# A two-helix minibinder against nitrile hydratase subunit beta

A histidine sits midway along a long, leucine-rich helix of our target, the beta subunit of nitrile hydratase from Paenibacillus. Our binder has 71 residues, and its two helices, joined by a loop, lie along this stretch.

Target sequence: MNLHFSEVDLIGKLADLKEEHYRQTLVLSSIIELLIDKGVITREEIEAMARKLDPVIPNPDYPIPWDDQNKYPLK

Starting binder: SKRARIVRELKAFIKHRKEIASLLGQVDNILAEGKDDRESKERIISKQNTIQELDKMQNELAIAIIELIAQ

The predicted pose of the binder on its target:
Amino acid sequence: MNLHFSEVDLIGKLADLKEEHYRQTLVLSSIIELLIDKGVITREEIEAMARKLDPVIPNPDYPIPWDDQNKYPLK
Amino acid sequence: SKRARIVRELKAFIKHRKEIASLLGQVDNILAEGKDDRESKERIISKQNTIQELDKMQNELAIAIIELIAQ
Repeated sequence: MNLHFSEVDLIGKLADLKEEHYRQTLVLSSIIELLIDKGVITREEIEAMARKLDPVIPNPDYPIPWDDQNKYPLK
Repeated sequence: SKRARIVRELKAFIKHRKEIASLLGQVDNILAEGKDDRESKERIISKQNTIQELDKMQNELAIAIIELIAQ
């Protein structure tokens, strides 16, 4: 008797969904470049929004609070 | 205004993107538990279906934004 659901099916579907999520990144980037090219928004506005989307990436040109016991920023 | 509509729809696009990322992480976590019971599998399927629905909404938002830009 097989006690496992088909993990291959679920893992394969998850991989497909992750690929679609990555594709949506490219769509978003394309939309952003069109908006900048048309003068609808500025590059600074986009960079501010991008920081909100990925706050865990440190920016070495800006002060970032550090835990003295941890070399990397906490999430 | 046209700019306000574009920004509003772009914010919705980004919101759905964050929801998808969270659900993908939740599915990863369930799979990592290694449980093979029906309830765990049904939770995964339900979340994957929700991700697909959010993907459809993102595609519709992208088309709407591109059409607004082209005006």

All structures and outcomes here are computed, and none is measured at the bench. Each mutant is compared with the parent sequence, meaning the best design so far. Swaps always name binder residues.

## The helix ends and the hydrophobic patch

Binder Ile69, near the end of the second helix, rests against target Leu34, Leu35 and Lys38. If we introduce p.Ile69Arg, what we see is far looser predicted binding. No reliable pose emerges, so there are no new contacts to read. A charged group probably suits these leucines poorly, since it must shed water to lie against them.

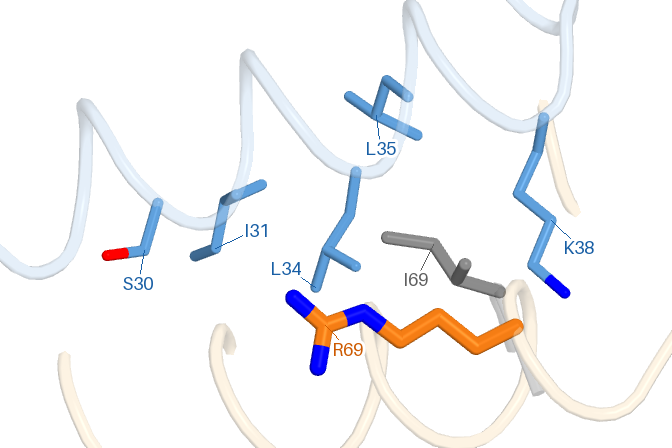
The p.Ile69Arg mutant is laid onto the parent's pose, with the old side chain gray, the new one orange, and target residues including Leu34, Leu35 and Lys38 blue. Dashes in these pictures mark polar contacts in a single prediction; only those that persist from model to model count as bonds in the text.

In the first helix, binder Leu10 only grazes target Leu28, Leu35 and Met49. The p.Leu10Trp variant is thought to leave this binder less able to bind the target. Tryptophan presses against target Leu28, Ile32 and Leu35, but binder Ile6 loses target Leu35, and binder Asn59 loses its hydrogen bond to target Arg23. The large ring may make room at its neighbours' expense.

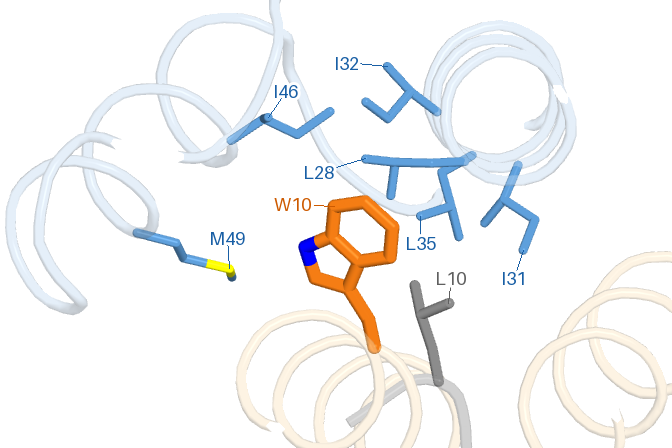
The p.Leu10Trp swap is shown among target Leu28, Ile32, Leu35 and Met49.

Further along that helix, binder Lys18 scarcely reaches target Leu53. Here's my read on p.Lys18Ile: probably a gain in affinity, as modelled. Isoleucine meets target Asp54, Ile64 and Trp66, while binder Ile14 picks up target Leu28 and Trp66. A compact nonpolar side chain may help this part of the target settle against the helix. This mutant becomes the parent sequence.

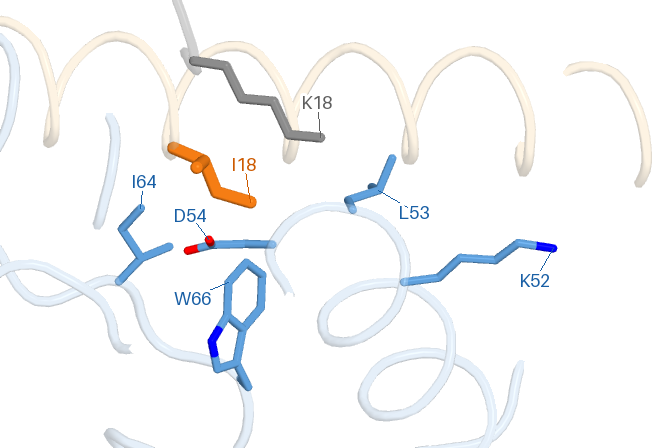
The p.Lys18Ile swap appears with target Leu53, Asp54, Ile64 and Trp66.

## Along the target's long helix

Next come p.Phe13Asp, p.Ile18Leu, p.Asp28Tyr and p.Ile51Leu together. Binder Phe13 touches target Leu28, binder Ile18 has the contacts just described, and binder Ile51 touches target Leu17. Binder Asp28 forms a salt bridge with target Lys18 and a hydrogen bond with target Tyr62. The computed consequence of this set is that binding worsens greatly. The binder cannot be placed with confidence. Putting charge beside a leucine and removing a salt bridge are plausible causes, though neither is isolated.

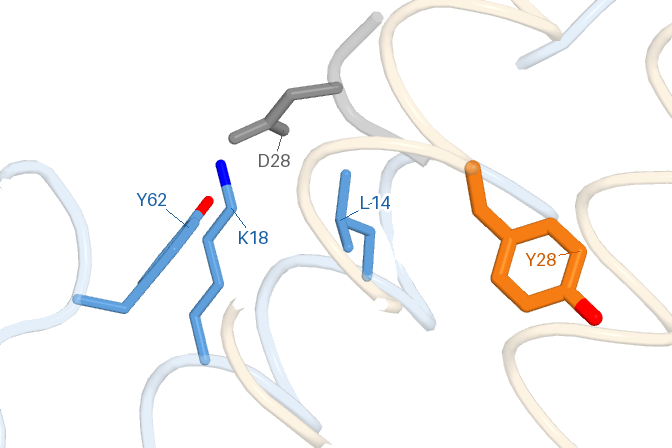
The p.Asp28Tyr swap is laid onto the parent's pose near target Leu14, Lys18 and Tyr62.

Binder Lys41, early in the second helix, leans on target Leu10. With p.Lys41Asn applied, predicted binding is maintained. Asparagine touches the same leucine, suggesting that the charge matters little. As with every tie, we keep the parent sequence.

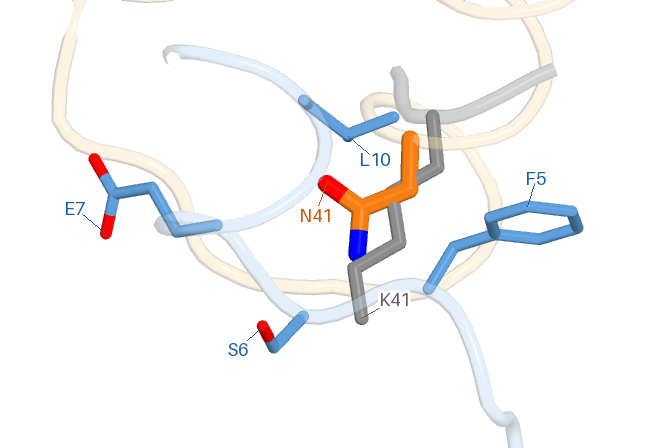
The p.Lys41Asn swap is drawn with target Phe5, Ser6, Glu7 and Leu10.

Now take p.Ala21Met and p.Gly25His in the first helix, with p.Gly34Leu and p.Lys35Val in the loop. Binder Ala21 and Gly25 skim target Asn59 and Tyr62, and the alanine also skims target His21, our central histidine. Binder Gly34 has no steady partner, and binder Lys35 brushes target Glu7. Owing to these swaps, the modelled complex weakens sharply. The binder adopts a different pose, with methionine on target His21 and Trp66, leucine on target Glu7, valine on target Tyr72, and the new histidine unpartnered. The added bulk may not fit the original arrangement.

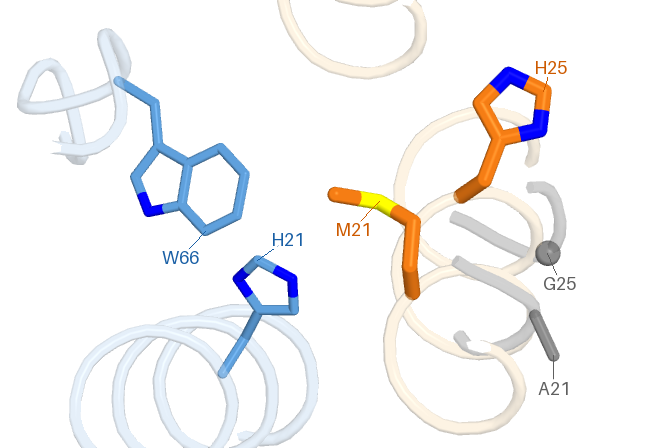
The p.Ala21Met and p.Gly25His swaps appear near target His21 and Trp66, with the old binder laid onto the new pose.

Binder Asp55, in the second helix, lies against target Glu20, bringing negative charges together. If we introduce p.Asp55Gln, we can expect tighter binding. Glutamine still touches that glutamate and forms a hydrogen bond to the backbone of target Leu17. The neutral amide probably relieves repulsion while supplying a donor that aspartate lacks. Although some first-helix contacts fade, this mutant becomes the parent sequence, carrying Ile18 and Gln55.

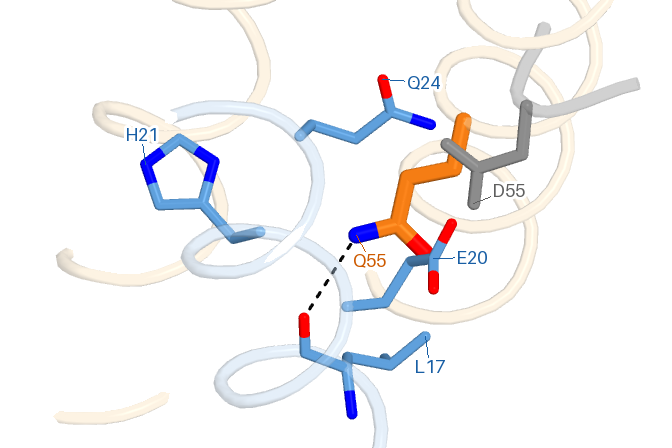
The p.Asp55Gln swap is shown with target Leu17, Glu20, His21 and Gln24.

## The flanks of both binder helices

Consider p.Arg3Leu, p.Lys11Leu, p.Ile18Phe and p.Leu31Met. Binder Arg3 pairs with target Glu45 and hydrogen-bonds to the backbone of target Val40. Binder Lys11 lies on target Met49 and Leu53, binder Ile18 now on target Leu53 and Asp54, and binder Leu31 on target Ile11. This variant is predicted to be far less able to bind. The pose shifts, and binder Leu3 hardly reaches target Val40. Binder Leu11 keeps the lysine's partners, the phenylalanine moves to target Ile57, and the methionine spans target Leu10, Ile11 and Leu14. The shift may be costly, but we cannot assign it to one swap.

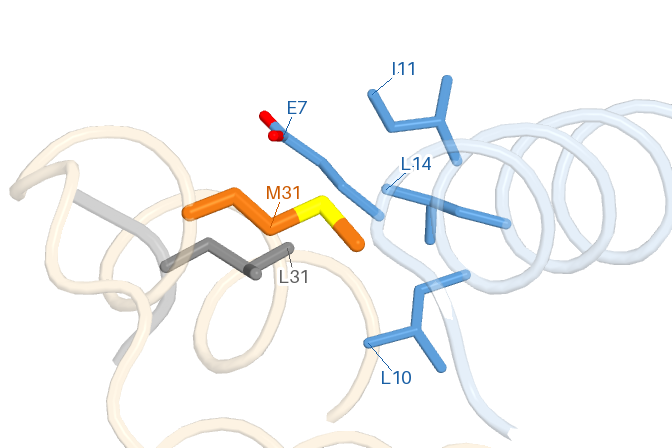
The p.Leu31Met swap appears beside target Glu7, Leu10, Ile11 and Leu14.

Binder Lys47, in the second helix, makes no lasting contact with the target. My read on p.Lys47Met is probably no real difference in predicted affinity. Methionine finds no partner either, which likely explains the tie.

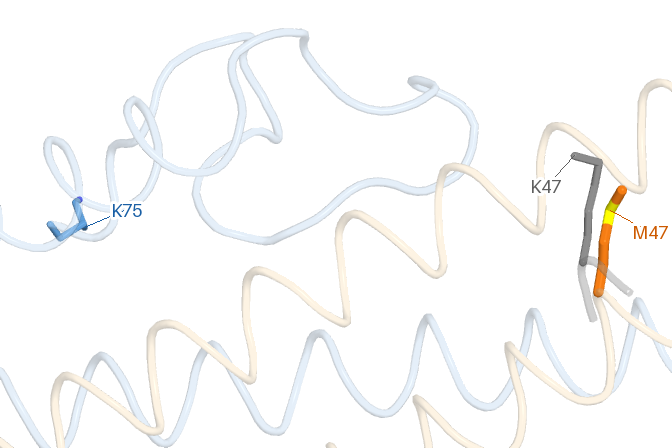
The p.Lys47Met swap is drawn with target Lys75.

The next mutant combines p.Ile18Arg, p.Glu39Asp, p.Ile51Leu and p.Gln58Met. Binder Ile18 touches target Leu53 and Asp54, binder Glu39 has no steady partner, and binder Ile51 and Gln58 touch target Leu17 and Gln24, respectively. For this combination, the prediction is that binding worsens. Arginine forms a salt bridge with target Asp54 but leaves target Leu53, while contacts at the other swapped positions stay the same. An exposed ion pair may not repay lost nonpolar contact, though the other swaps could share the blame.

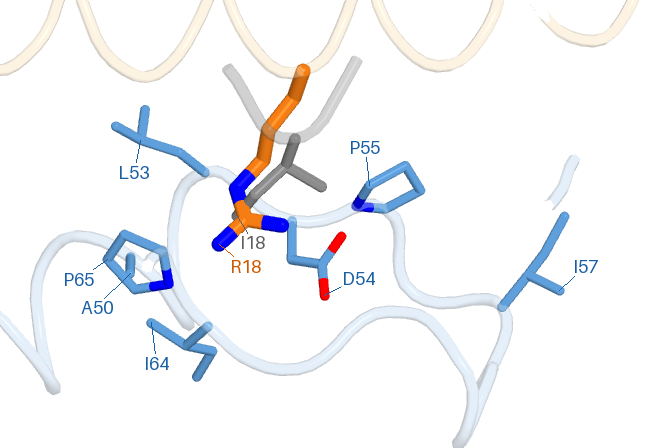
The p.Ile18Arg swap is shown near target Leu53, Asp54, Ile57 and Ile64.

Now we shrink side chains with p.Arg3Pro, p.Phe13Ala, p.Ile45Gly and p.Gln48Ala. Binder Arg3 holds target Val40 and Glu45, binder Phe13 covers target Gln24 and Leu28, and binder Ile45 meets target Phe5 and Leu10. Binder Gln48 hydrogen-bonds to the backbone of target Leu10 and lies along target Lys13 and Leu17. With these applied, modelled binding is maintained. Proline has no steady contact, and the others only graze the target. Binder Leu10, Ile14 and Arg17 find target Ile32, Met49 and Leu28, respectively, which may compensate, but the contacts do not fully explain the tie.

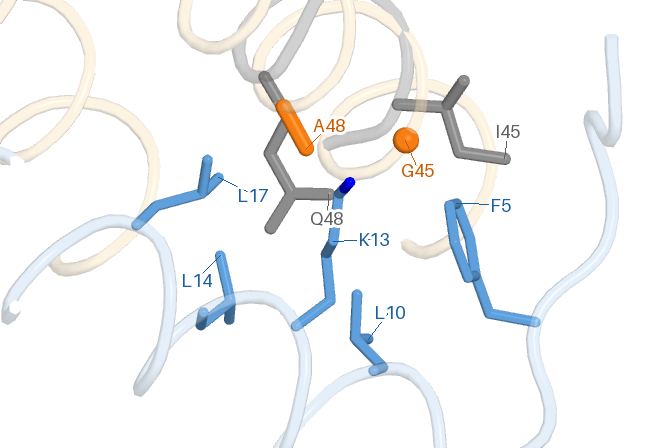
The p.Gln48Ala and p.Ile45Gly swaps appear with target Phe5, Leu10, Lys13 and Leu17.

## The first helix and the loop region

Binder Ile20 sits against target His21. With p.Ile20Thr, the complex is expected to stay about as stable as before. Threonine keeps that contact, perhaps because it branches at the same carbon as isoleucine.

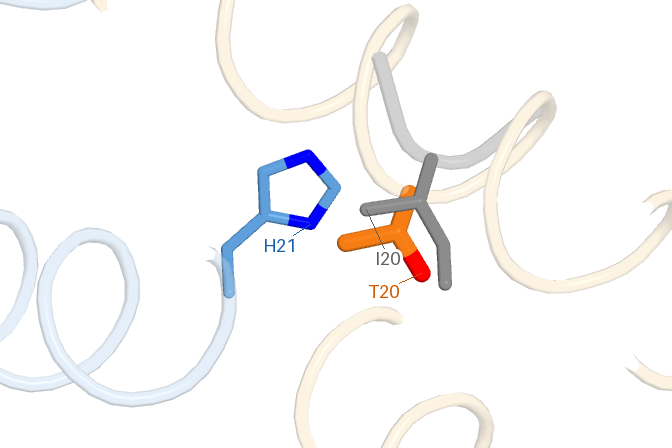
The p.Ile20Thr swap is drawn beside target His21.

In the current parent sequence, binder Leu10 touches target Met49. If we introduce p.Leu10Phe, we see looser computed binding. The ring reaches target Leu28, Ile31, Ile32, Leu35 and Met49, yet binder Ile6 again loses target Leu35. Both aromatic swaps thus seem to crowd this patch, so a longer list of contacts need not mean a better fit.

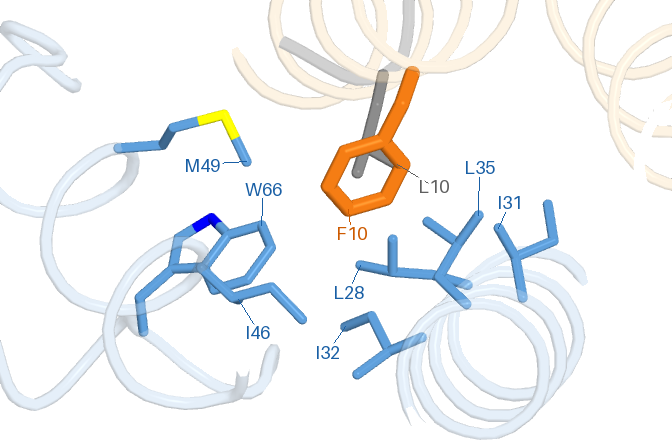
The p.Leu10Phe swap is shown among target Leu28, Ile31, Ile32, Leu35 and Met49.

Take p.Ile14Met, p.Asp36Leu, p.Arg43Lys and p.Gln58Asp together. Binder Ile14 touches target Leu28 and Leu53, and binder Asp36 sits near the like charge of target Glu7. Binder Arg43 has no steady partner, and binder Gln58 meets target Gln24. This variant is thought to leave the binder just as able to bind. Methionine reaches target Met49, Ala50, Leu53 and Trp66, and leucine rests on target Glu7. The lysine stays unpartnered, while the new aspartate nearly loses target Gln24. Gains and losses may cancel.

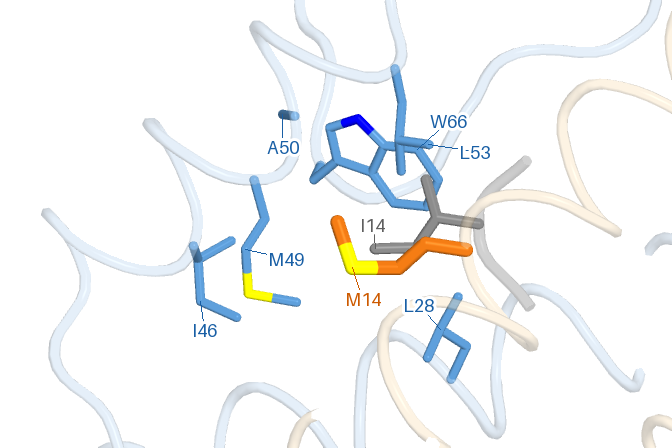
The p.Ile14Met swap appears with target Met49, Ala50, Leu53 and Trp66.

What about p.Arg43Lys alone, where the arginine stands clear of the target just past the loop? My read is probably no real difference in computed affinity. Lysine also stays clear and keeps the charge, so the target likely senses little change.

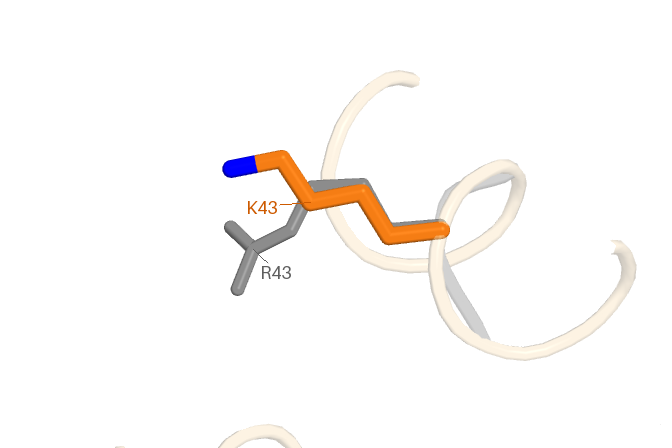
The p.Arg43Lys swap is shown with the old binder laid onto the new pose and no target residue near enough to draw.

Binder Arg3, as we know, engages target Glu45 and the backbone of target Val40. For p.Arg3Lys, the predicted consequence is that binding holds. Lysine keeps the salt bridge and drops the hydrogen bond. That bond appears dispensable, consistent with the tie for the proline-containing mutant.

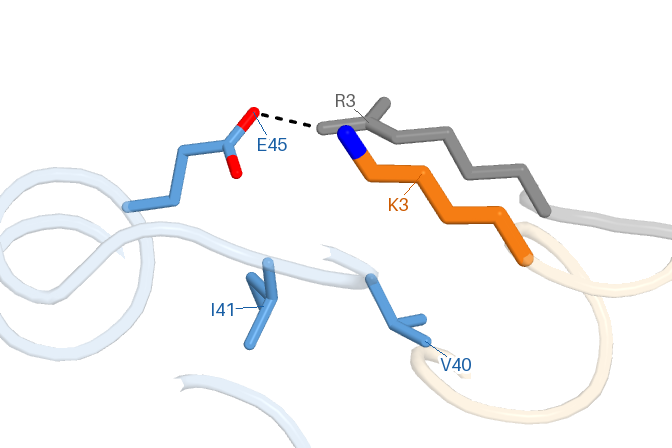
The p.Arg3Lys swap is drawn with target Val40, Ile41 and Glu45.

Another mutant joins p.Ile14Met, p.Arg17Asn, p.Ile18Lys and p.Ile20Thr. Binder Arg17 lies on target His21 and Thr25, hydrogen-bonding to the latter. Between them, the three isoleucines cover target His21, Leu28, Leu53 and Asp54. With these swaps applied, predicted binding is enhanced. Methionine spans target Leu28, Met49, Ala50 and Leu53, and asparagine keeps the bond to target Thr25 while touching target Leu28. Lysine and threonine retain their predecessors' partners.

The shorter asparagine and flexible methionine may fit well together. Still, no swap earns sole credit: binder Thr20 ties alone, Met14 ties in other company, and Asn17 is never isolated. The return of binder Lys18 suggests that isoleucine is not essential there. This mutant becomes the parent sequence.

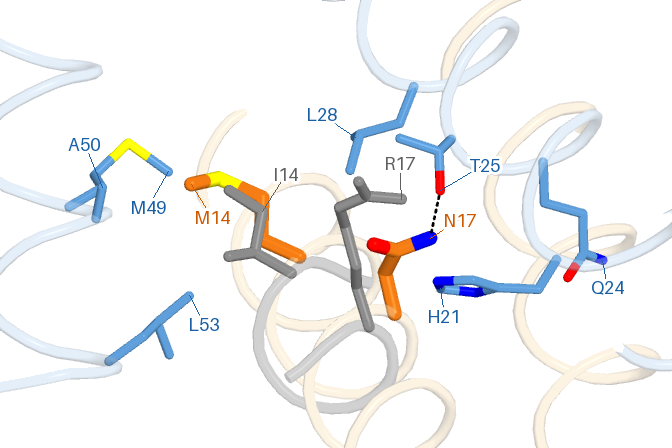
The p.Arg17Asn and p.Ile14Met swaps appear with target His21, Thr25, Leu28, Met49 and Leu53.

In the loop, binder Asp36 still lies near target Glu7. Under p.Asp36Asn, the modelled complex stays as stable as before. Asparagine removes the like charge but only brushes the glutamate. Water probably screens the repulsion at this edge of the site, leaving little to gain.

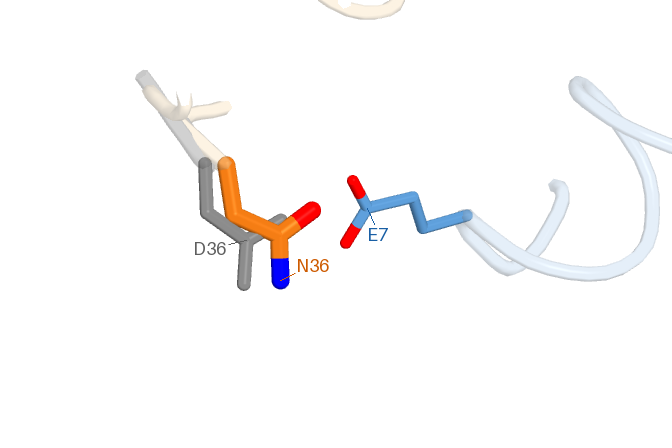
The p.Asp36Asn swap is shown near target Glu7, with the old binder laid onto the new pose.

## The interface as a whole

The best design carries p.Ile14Met, p.Arg17Asn, p.Ile20Thr and p.Asp55Gln. It is predicted to bind far better than the starting binder, with a confidently modelled interface.

Best sequence: SKRARIVRELKAFMKHNKETASLLGQVDNILAEGKDDRESKERIISKQNTIQELQKMQNELAIAIIELIAQ

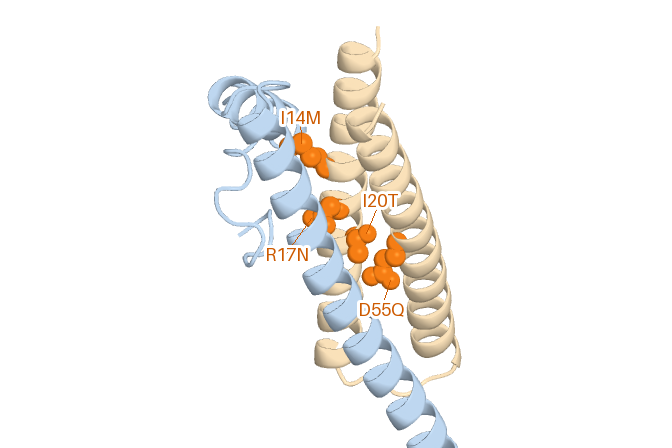
The whole complex shows the target in pale blue and the binder in pale orange, with side chains that differ from the start as orange spheres.

The predictions favor aliphatic side chains at binder positions 6, 10, 14, 66 and 69, against the target's hydrophobic surface from Leu28 to Leu53. Binder Leu24, Val27, Ile44 and Ile51 continue that cover over target Leu10, Leu14 and Leu17. Among polar positions, the clearest preference is for neutral glutamine at binder position 55, beside target Glu20. The favored design also pairs binder Asn17 with target Thr25 and binder Asp28 with target Lys18, while isoleucine or threonine serves at binder position 20 against target His21.

Binder positions 3, 36, 41, 43 and 47 tolerate the single swaps tried. The predictions argue against arginine at binder position 69, aromatic rings at 10 and aspartate at 55. Less certainly, because those swaps come in groups, they discourage charge at binder position 13, losing the acid at 28, and adding bulk at 21 and 25.